The target is a DUF2203 family protein from Paenibacillaceae, and the sequence used may be a single domain of it.

Target sequence: MRKQFTVEEANALLPVLTTELEALRRIKREFAAVYTELTNRKRTMTEDDRRREDPFFELECRMDFLQVEAGTRMGNIDRQGAELKDIDLGLVDFPAVLEGTEVLLCWRLGEPEVAFYHGPEDGFRGRRPLG

The site spans helices and the neighbouring strands and loops, mixing hydrophobic and charged side chains. The binder is a 124-residue nanobody (VHH), numbered sequentially along its chain.

Starting binder: QVQLQESGGGLVQTGGSLRLSCKASGRTFSLFGMAWSRQAPGKQREFVASIQSYNGRTYYSGSVKGRFTVSRDNAKETVYLQMNDLKPEDSAVYYCAADLFPLYRDSVENADYWGRGTQVTVSS

All structures and binding effects here are computed estimates that await experimental confirmation. Each design adds binder substitutions to the running best, initially the starting sequence.

## Design 1

L31->I/R57->E appears, in the prediction, to impair binding. In the starting binder, L31 of CDR1 rests on target Q67 and V68, and R57 of CDR2 forms a salt bridge with target E83. Reversing that charge could cause repulsion, but the variant cannot be docked reliably and neither substitution is tested alone. Both are dropped.

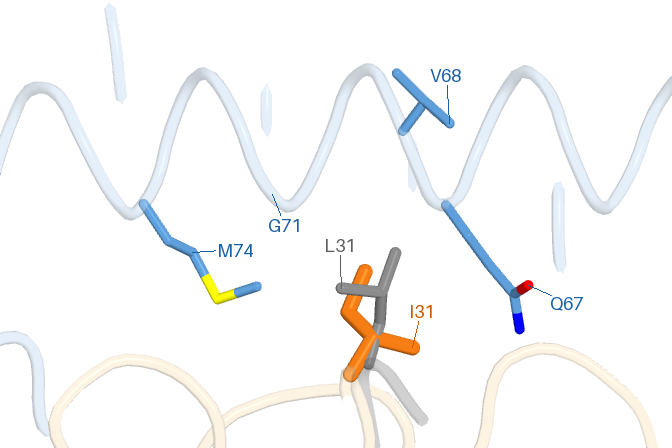
L31->I beside target Q67, V68, G71 and M74, with the old side chain gray, the new one orange and target residues blue. Dashes in these pictures mark polar contacts in a single prediction; the discussion ignores those that don't recur across predictions.

## Design 2

Incorporating L31->H/Y59->W/F101->R/P102->R is predicted to reduce affinity. In CDR3, F101 lies against target L24, K28 and I87, and P102 against target M74 and L84, while binder Y59 only grazes target E83. Two arginines probably suit this largely hydrophobic surface poorly, though four changes and no dependable structure leave the cause open. The starting binder stays.

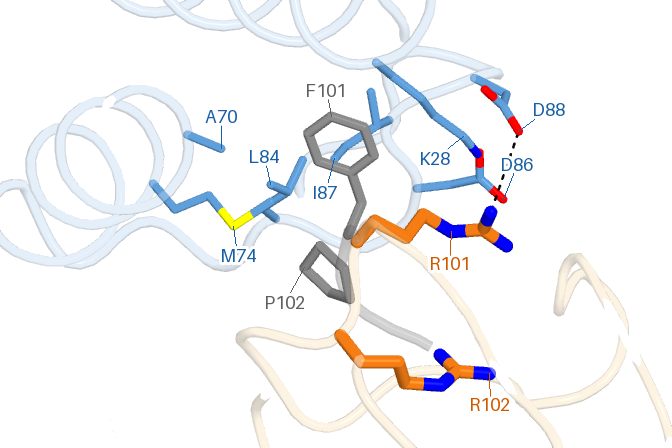
F101->R/P102->R near target K28, M74, L84 and I87.

## Design 3

Against the running best, the Y59->R/F101->Y/D106->T/Y113->F variant loses on predicted affinity. It adds a hydroxyl to the ring at 101, replaces the aspartate that meets target G123 and F124, and strips the hydroxyl from the ring lying on target Y35. The modelled placement is too uncertain to show which matters, and none is kept.

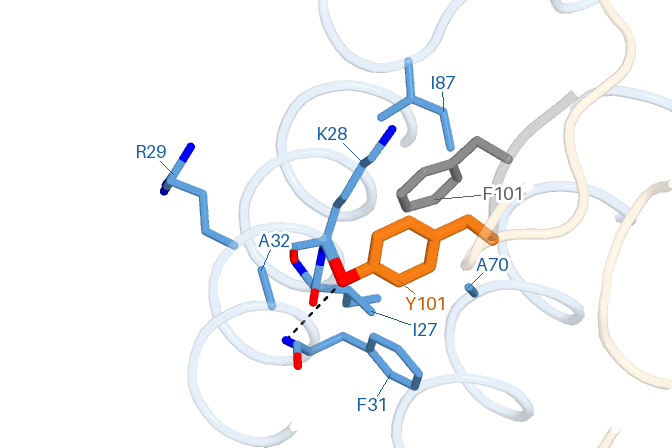
F101->Y among target I27, K28, F31, A70 and I87.

## Design 4

With F101->W, the binder is expected to bind much as before. The indole keeps target K28 and I87 and trades L24 for I27 and A70, while binder Y104 loses its packing and hydrogen bond with target L84. The patch seems to accept a larger ring, perhaps at a neighbour's expense. F101 stays.

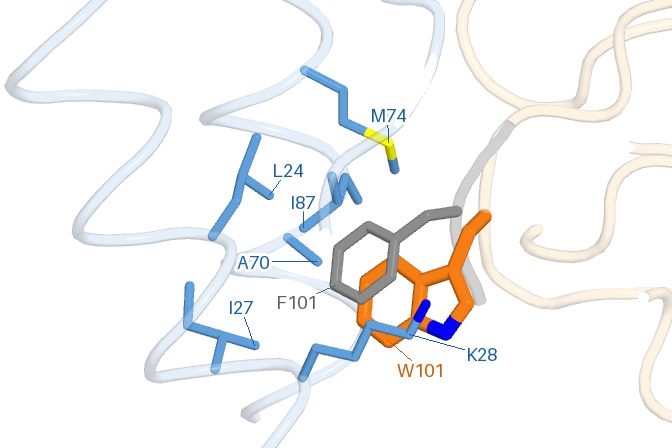
F101->W among target L24, I27, K28, A70 and I87.

## Design 5

R105->T appears to have no real effect on computed binding. The arginine's salt bridge with target E121 goes, threonine makes no lasting contact, and binder F32 slips off target Q67. The bridge probably contributes little, as is common for charge pairs that compete with water. R105 is retained.

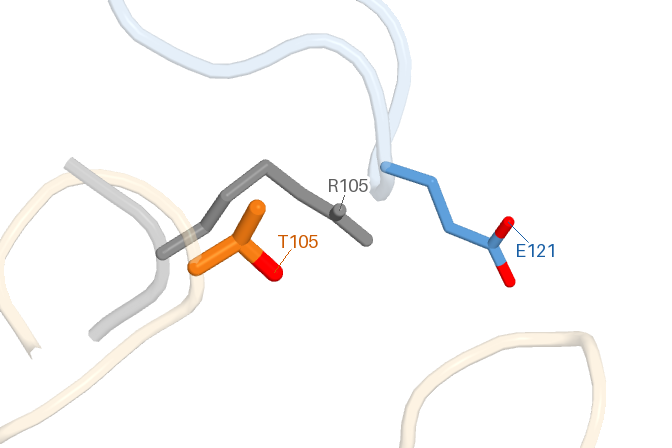
R105->T with target E121.

## Design 6

Incorporating L100->P/D106->E is predicted to boost affinity greatly. Binder L100 touches target F31, Q67 and A70; proline keeps F31 and adds a hydrogen bond from its backbone to Q67. Glutamate at 106 loses the aspartate's hydrogen bond to the target F124 backbone and only brushes that area. CDR1 also shifts, with T28 hydrogen-bonding to target D64.

Proline may stiffen CDR3 in a useful shape, but the two substitutions are not separated here. Both enter the running best.

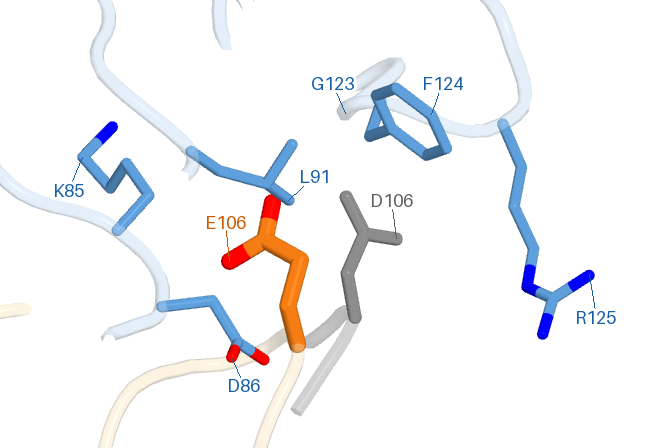
D106->E near target K85, D86, L91, G123 and F124.

## Design 7

Against the running best, the Y104->S variant loses on computed affinity. The tyrosine covers target L84 and K85, whereas serine touches only K85 and hydrogen-bonds to its backbone. Binder L31 also loses its contacts with target D64 and Q67. With proline at 102, the new bond apparently fails to repay these losses, and Y104 stays for now.

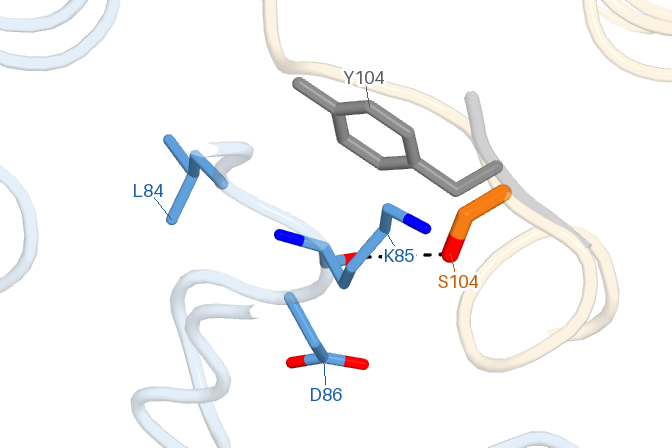
Y104->S beside target L84, K85 and D86.

## Design 8

With F32->Q/P100->D/P102->S/Y104->S, the binder may well bind more avidly, according to the prediction. Binder S102 leaves the proline's contact with target M74 and hydrogen-bonds to the backbone of target I87, while S104 bonds to target D86. D100 stays on target F31, its backbone now bonding to target K28. Q32 makes no lasting contact, where phenylalanine only skimmed target Q67.

Y104->S alone is unfavorable, so its effect may depend on its neighbours, or the other changes may outweigh it. All four are carried forward.

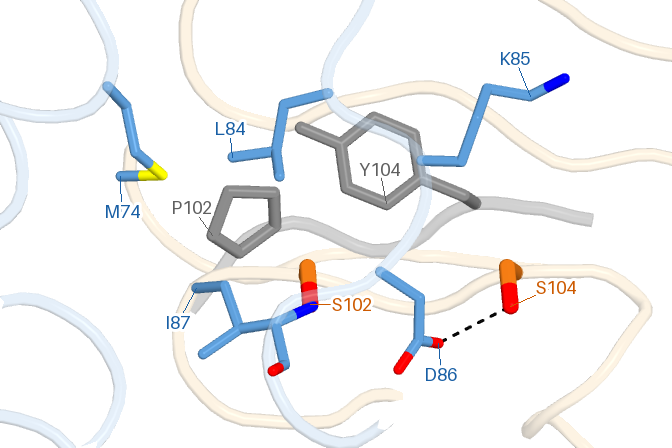
Y104->S/P102->S with target M74, L84, K85, D86 and I87.

## Design 9

S102->F appears to improve predicted binding. The serine's hydrogen bond to target I87 gives way to a ring packed against target M74, L84, K85 and I87. Burying this hydrophobic surface plausibly outweighs the lost bond. Binder Y54 also gains a hydrogen bond to target D78, and the backbone of binder D100 gains one to target Q67. F102 joins the running best.

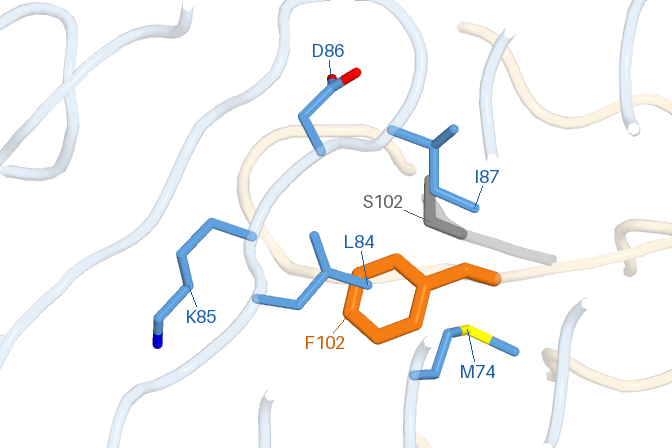
S102->F against target M74, L84, K85 and I87.

## Design 10

Incorporating R27->K/Y54->P/E106->R/S107->A is expected to reduce affinity sharply. Binder R27 and S107 are marginal contacts, but Y54 lies along target M74, G75 and D78, and E106 now packs on target K85, L91, G123 and F124. Proline removes the ring and hydroxyl at 54, and arginine at 106 could repel K85. Both explanations are tentative, since no credible bound structure emerges. The set is discarded.

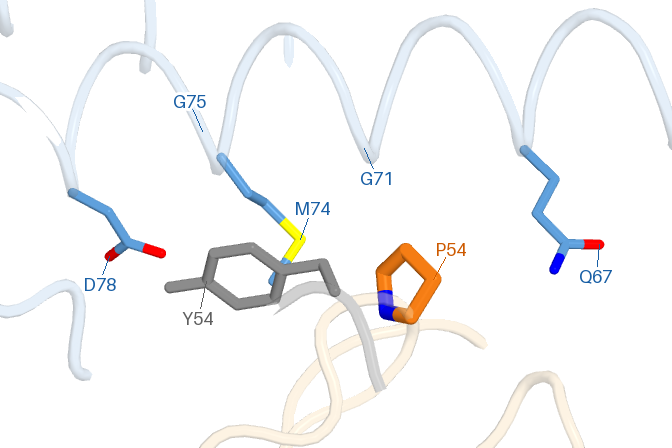
Y54->P near target G71, M74, G75 and D78.

## Design 11

Against the running best, the D100->P variant wins on predicted affinity. Both residues touch target F31 and bond through their backbone to target Q67, so local contacts do not explain the gain. The new ones are in CDR1, where F29 reaches target Y35 and S30 hydrogen-bonds to target Q67. A rigid, uncharged residue at 100 may help both loops settle. P100 is adopted again.

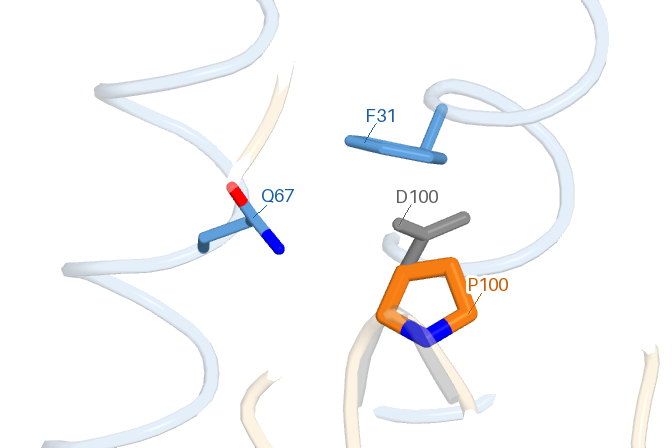
D100->P with target F31 and Q67.

## Design 12

With Q32->H, the modelled binder may well bind less avidly. Either side chain merely grazes target Q67, but CDR1 rearranges: F29 leaves target F31, Y35 and M63, while R27 moves to target E60 and forms a salt bridge with D64. The bridge seems a poor exchange for the aromatic packing. Q32 stays.

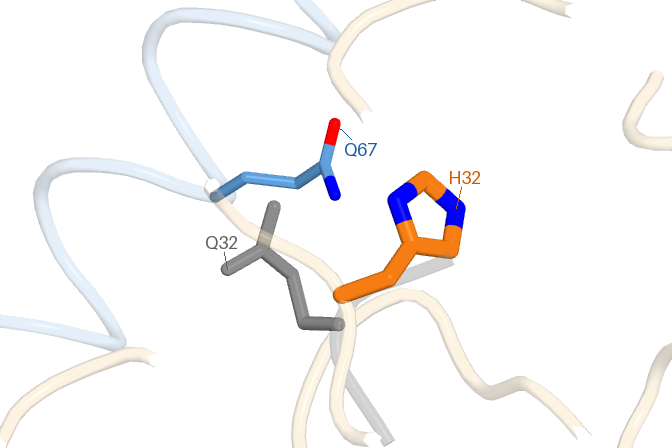
Q32->H beside target Q67.

## Design 13

T28->I appears to leave predicted binding about the same. The threonine sits loosely near target Y35, L38, K42, E60 and M63. Isoleucine packs on Y35 and L38, and binder R57 gains a salt bridge with target D78. The contacts do not reveal why these additions bring no benefit, and T28 is kept.

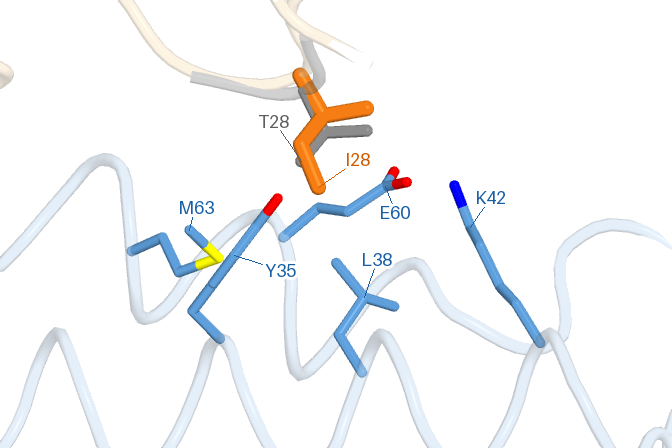
T28->I near target Y35, L38, K42, E60 and M63.

## Design 14

Incorporating Y54->S/N55->Y is not expected to alter affinity appreciably. Binder Y55 takes over the packing of Y54 on target M74, G75 and D78, while S54 touches target G71. The original pair's hydrogen bonds to D78 go, though binder R57 forms a salt bridge with it. A ring from either position can apparently cover this helix, where glycine leaves a flat surface. The running best is unchanged.

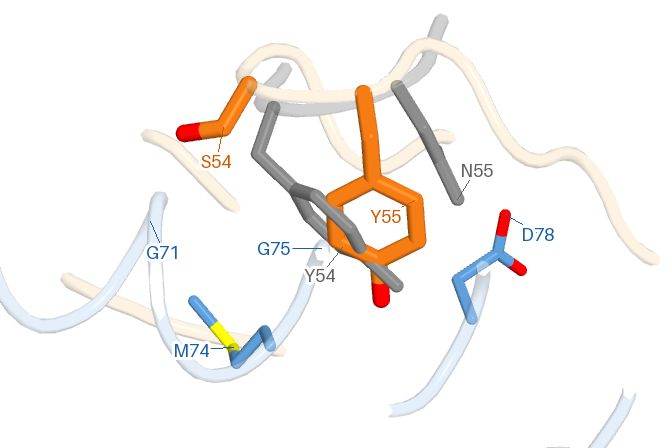
Y54->S/N55->Y along target G71, M74, G75 and D78.

## Design 15

Against the running best, the F102->L variant loses heavily on computed affinity. Leucine holds none of the ring's contacts with target M74, L84, K85 and I87. Binder F29 again leaves its patch as R27 pairs with target E60 and D64. Hydrophobicity alone seems insufficient at 102, and the ring's reach and flat shape probably matter in this arrangement of the loop. F102 stays.

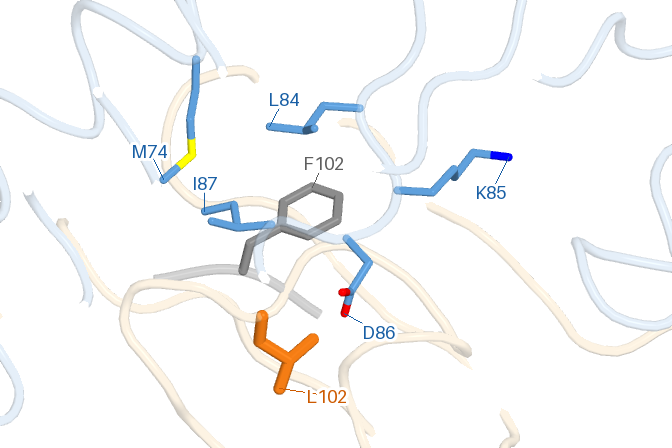
F102->L near target M74, L84, K85 and I87.

## Design 16

With F29->Y, the binder is predicted to bind just about as before. Tyrosine keeps the packing on target F31, Y35 and M63, and binder Y54 adds a contact with target G71. The shared ring seems to do the work, with the hydroxyl merely tolerated. F29 is retained.

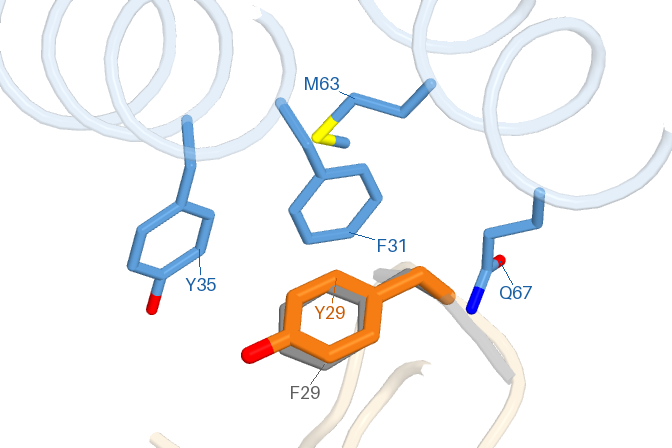
F29->Y with target F31, Y35, M63 and Q67.

## The resulting binder

The overall best is design 11, which carries F32->Q/L100->P/P102->F/Y104->S/D106->E relative to the start. Its predicted binding is far stronger, and its interface is modelled with confidence.

Final binder: QVQLQESGGGLVQTGGSLRLSCKASGRTFSLQGMAWSRQAPGKQREFVASIQSYNGRTYYSGSVKGRFTVSRDNAKETVYLQMNDLKPEDSAVYYCAADPFFLSRESVENADYWGRGTQVTVSS

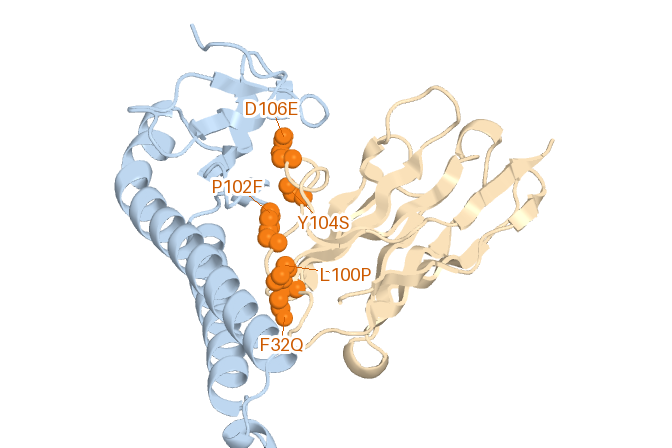
The whole final complex, with the target pale blue, the binder pale orange and side chains that differ from the start as orange spheres.

## What the target wants

The predictions favor an interface centred on binder positions 100 to 102. Proline at 100 does better than aspartate against target F31. Position 101 takes phenylalanine or tryptophan against target I27, K28 and A70. At 102, phenylalanine spans target M74, L84, K85 and I87, outperforming serine and, by a wide margin, leucine.

On the flanks, they favor phenylalanine or tyrosine at 29 against target F31, Y35 and M63, and a tyrosine at 54 or 55 over target M74, G75 and D78. Binder S30, S104 and E106 add hydrogen bonds to target Q67 and the backbones of K85 and F124, respectively, although serine at 104 is unfavorable when introduced alone beside P102.

The predictions argue against histidine at 32 and against trading aromatic packing for salt bridges, which seem to count for little here. Arginine at 101, 102 or 106, tyrosine at 101, proline at 54 and glutamate at 57 also merit caution, though each appears only in combination with other substitutions.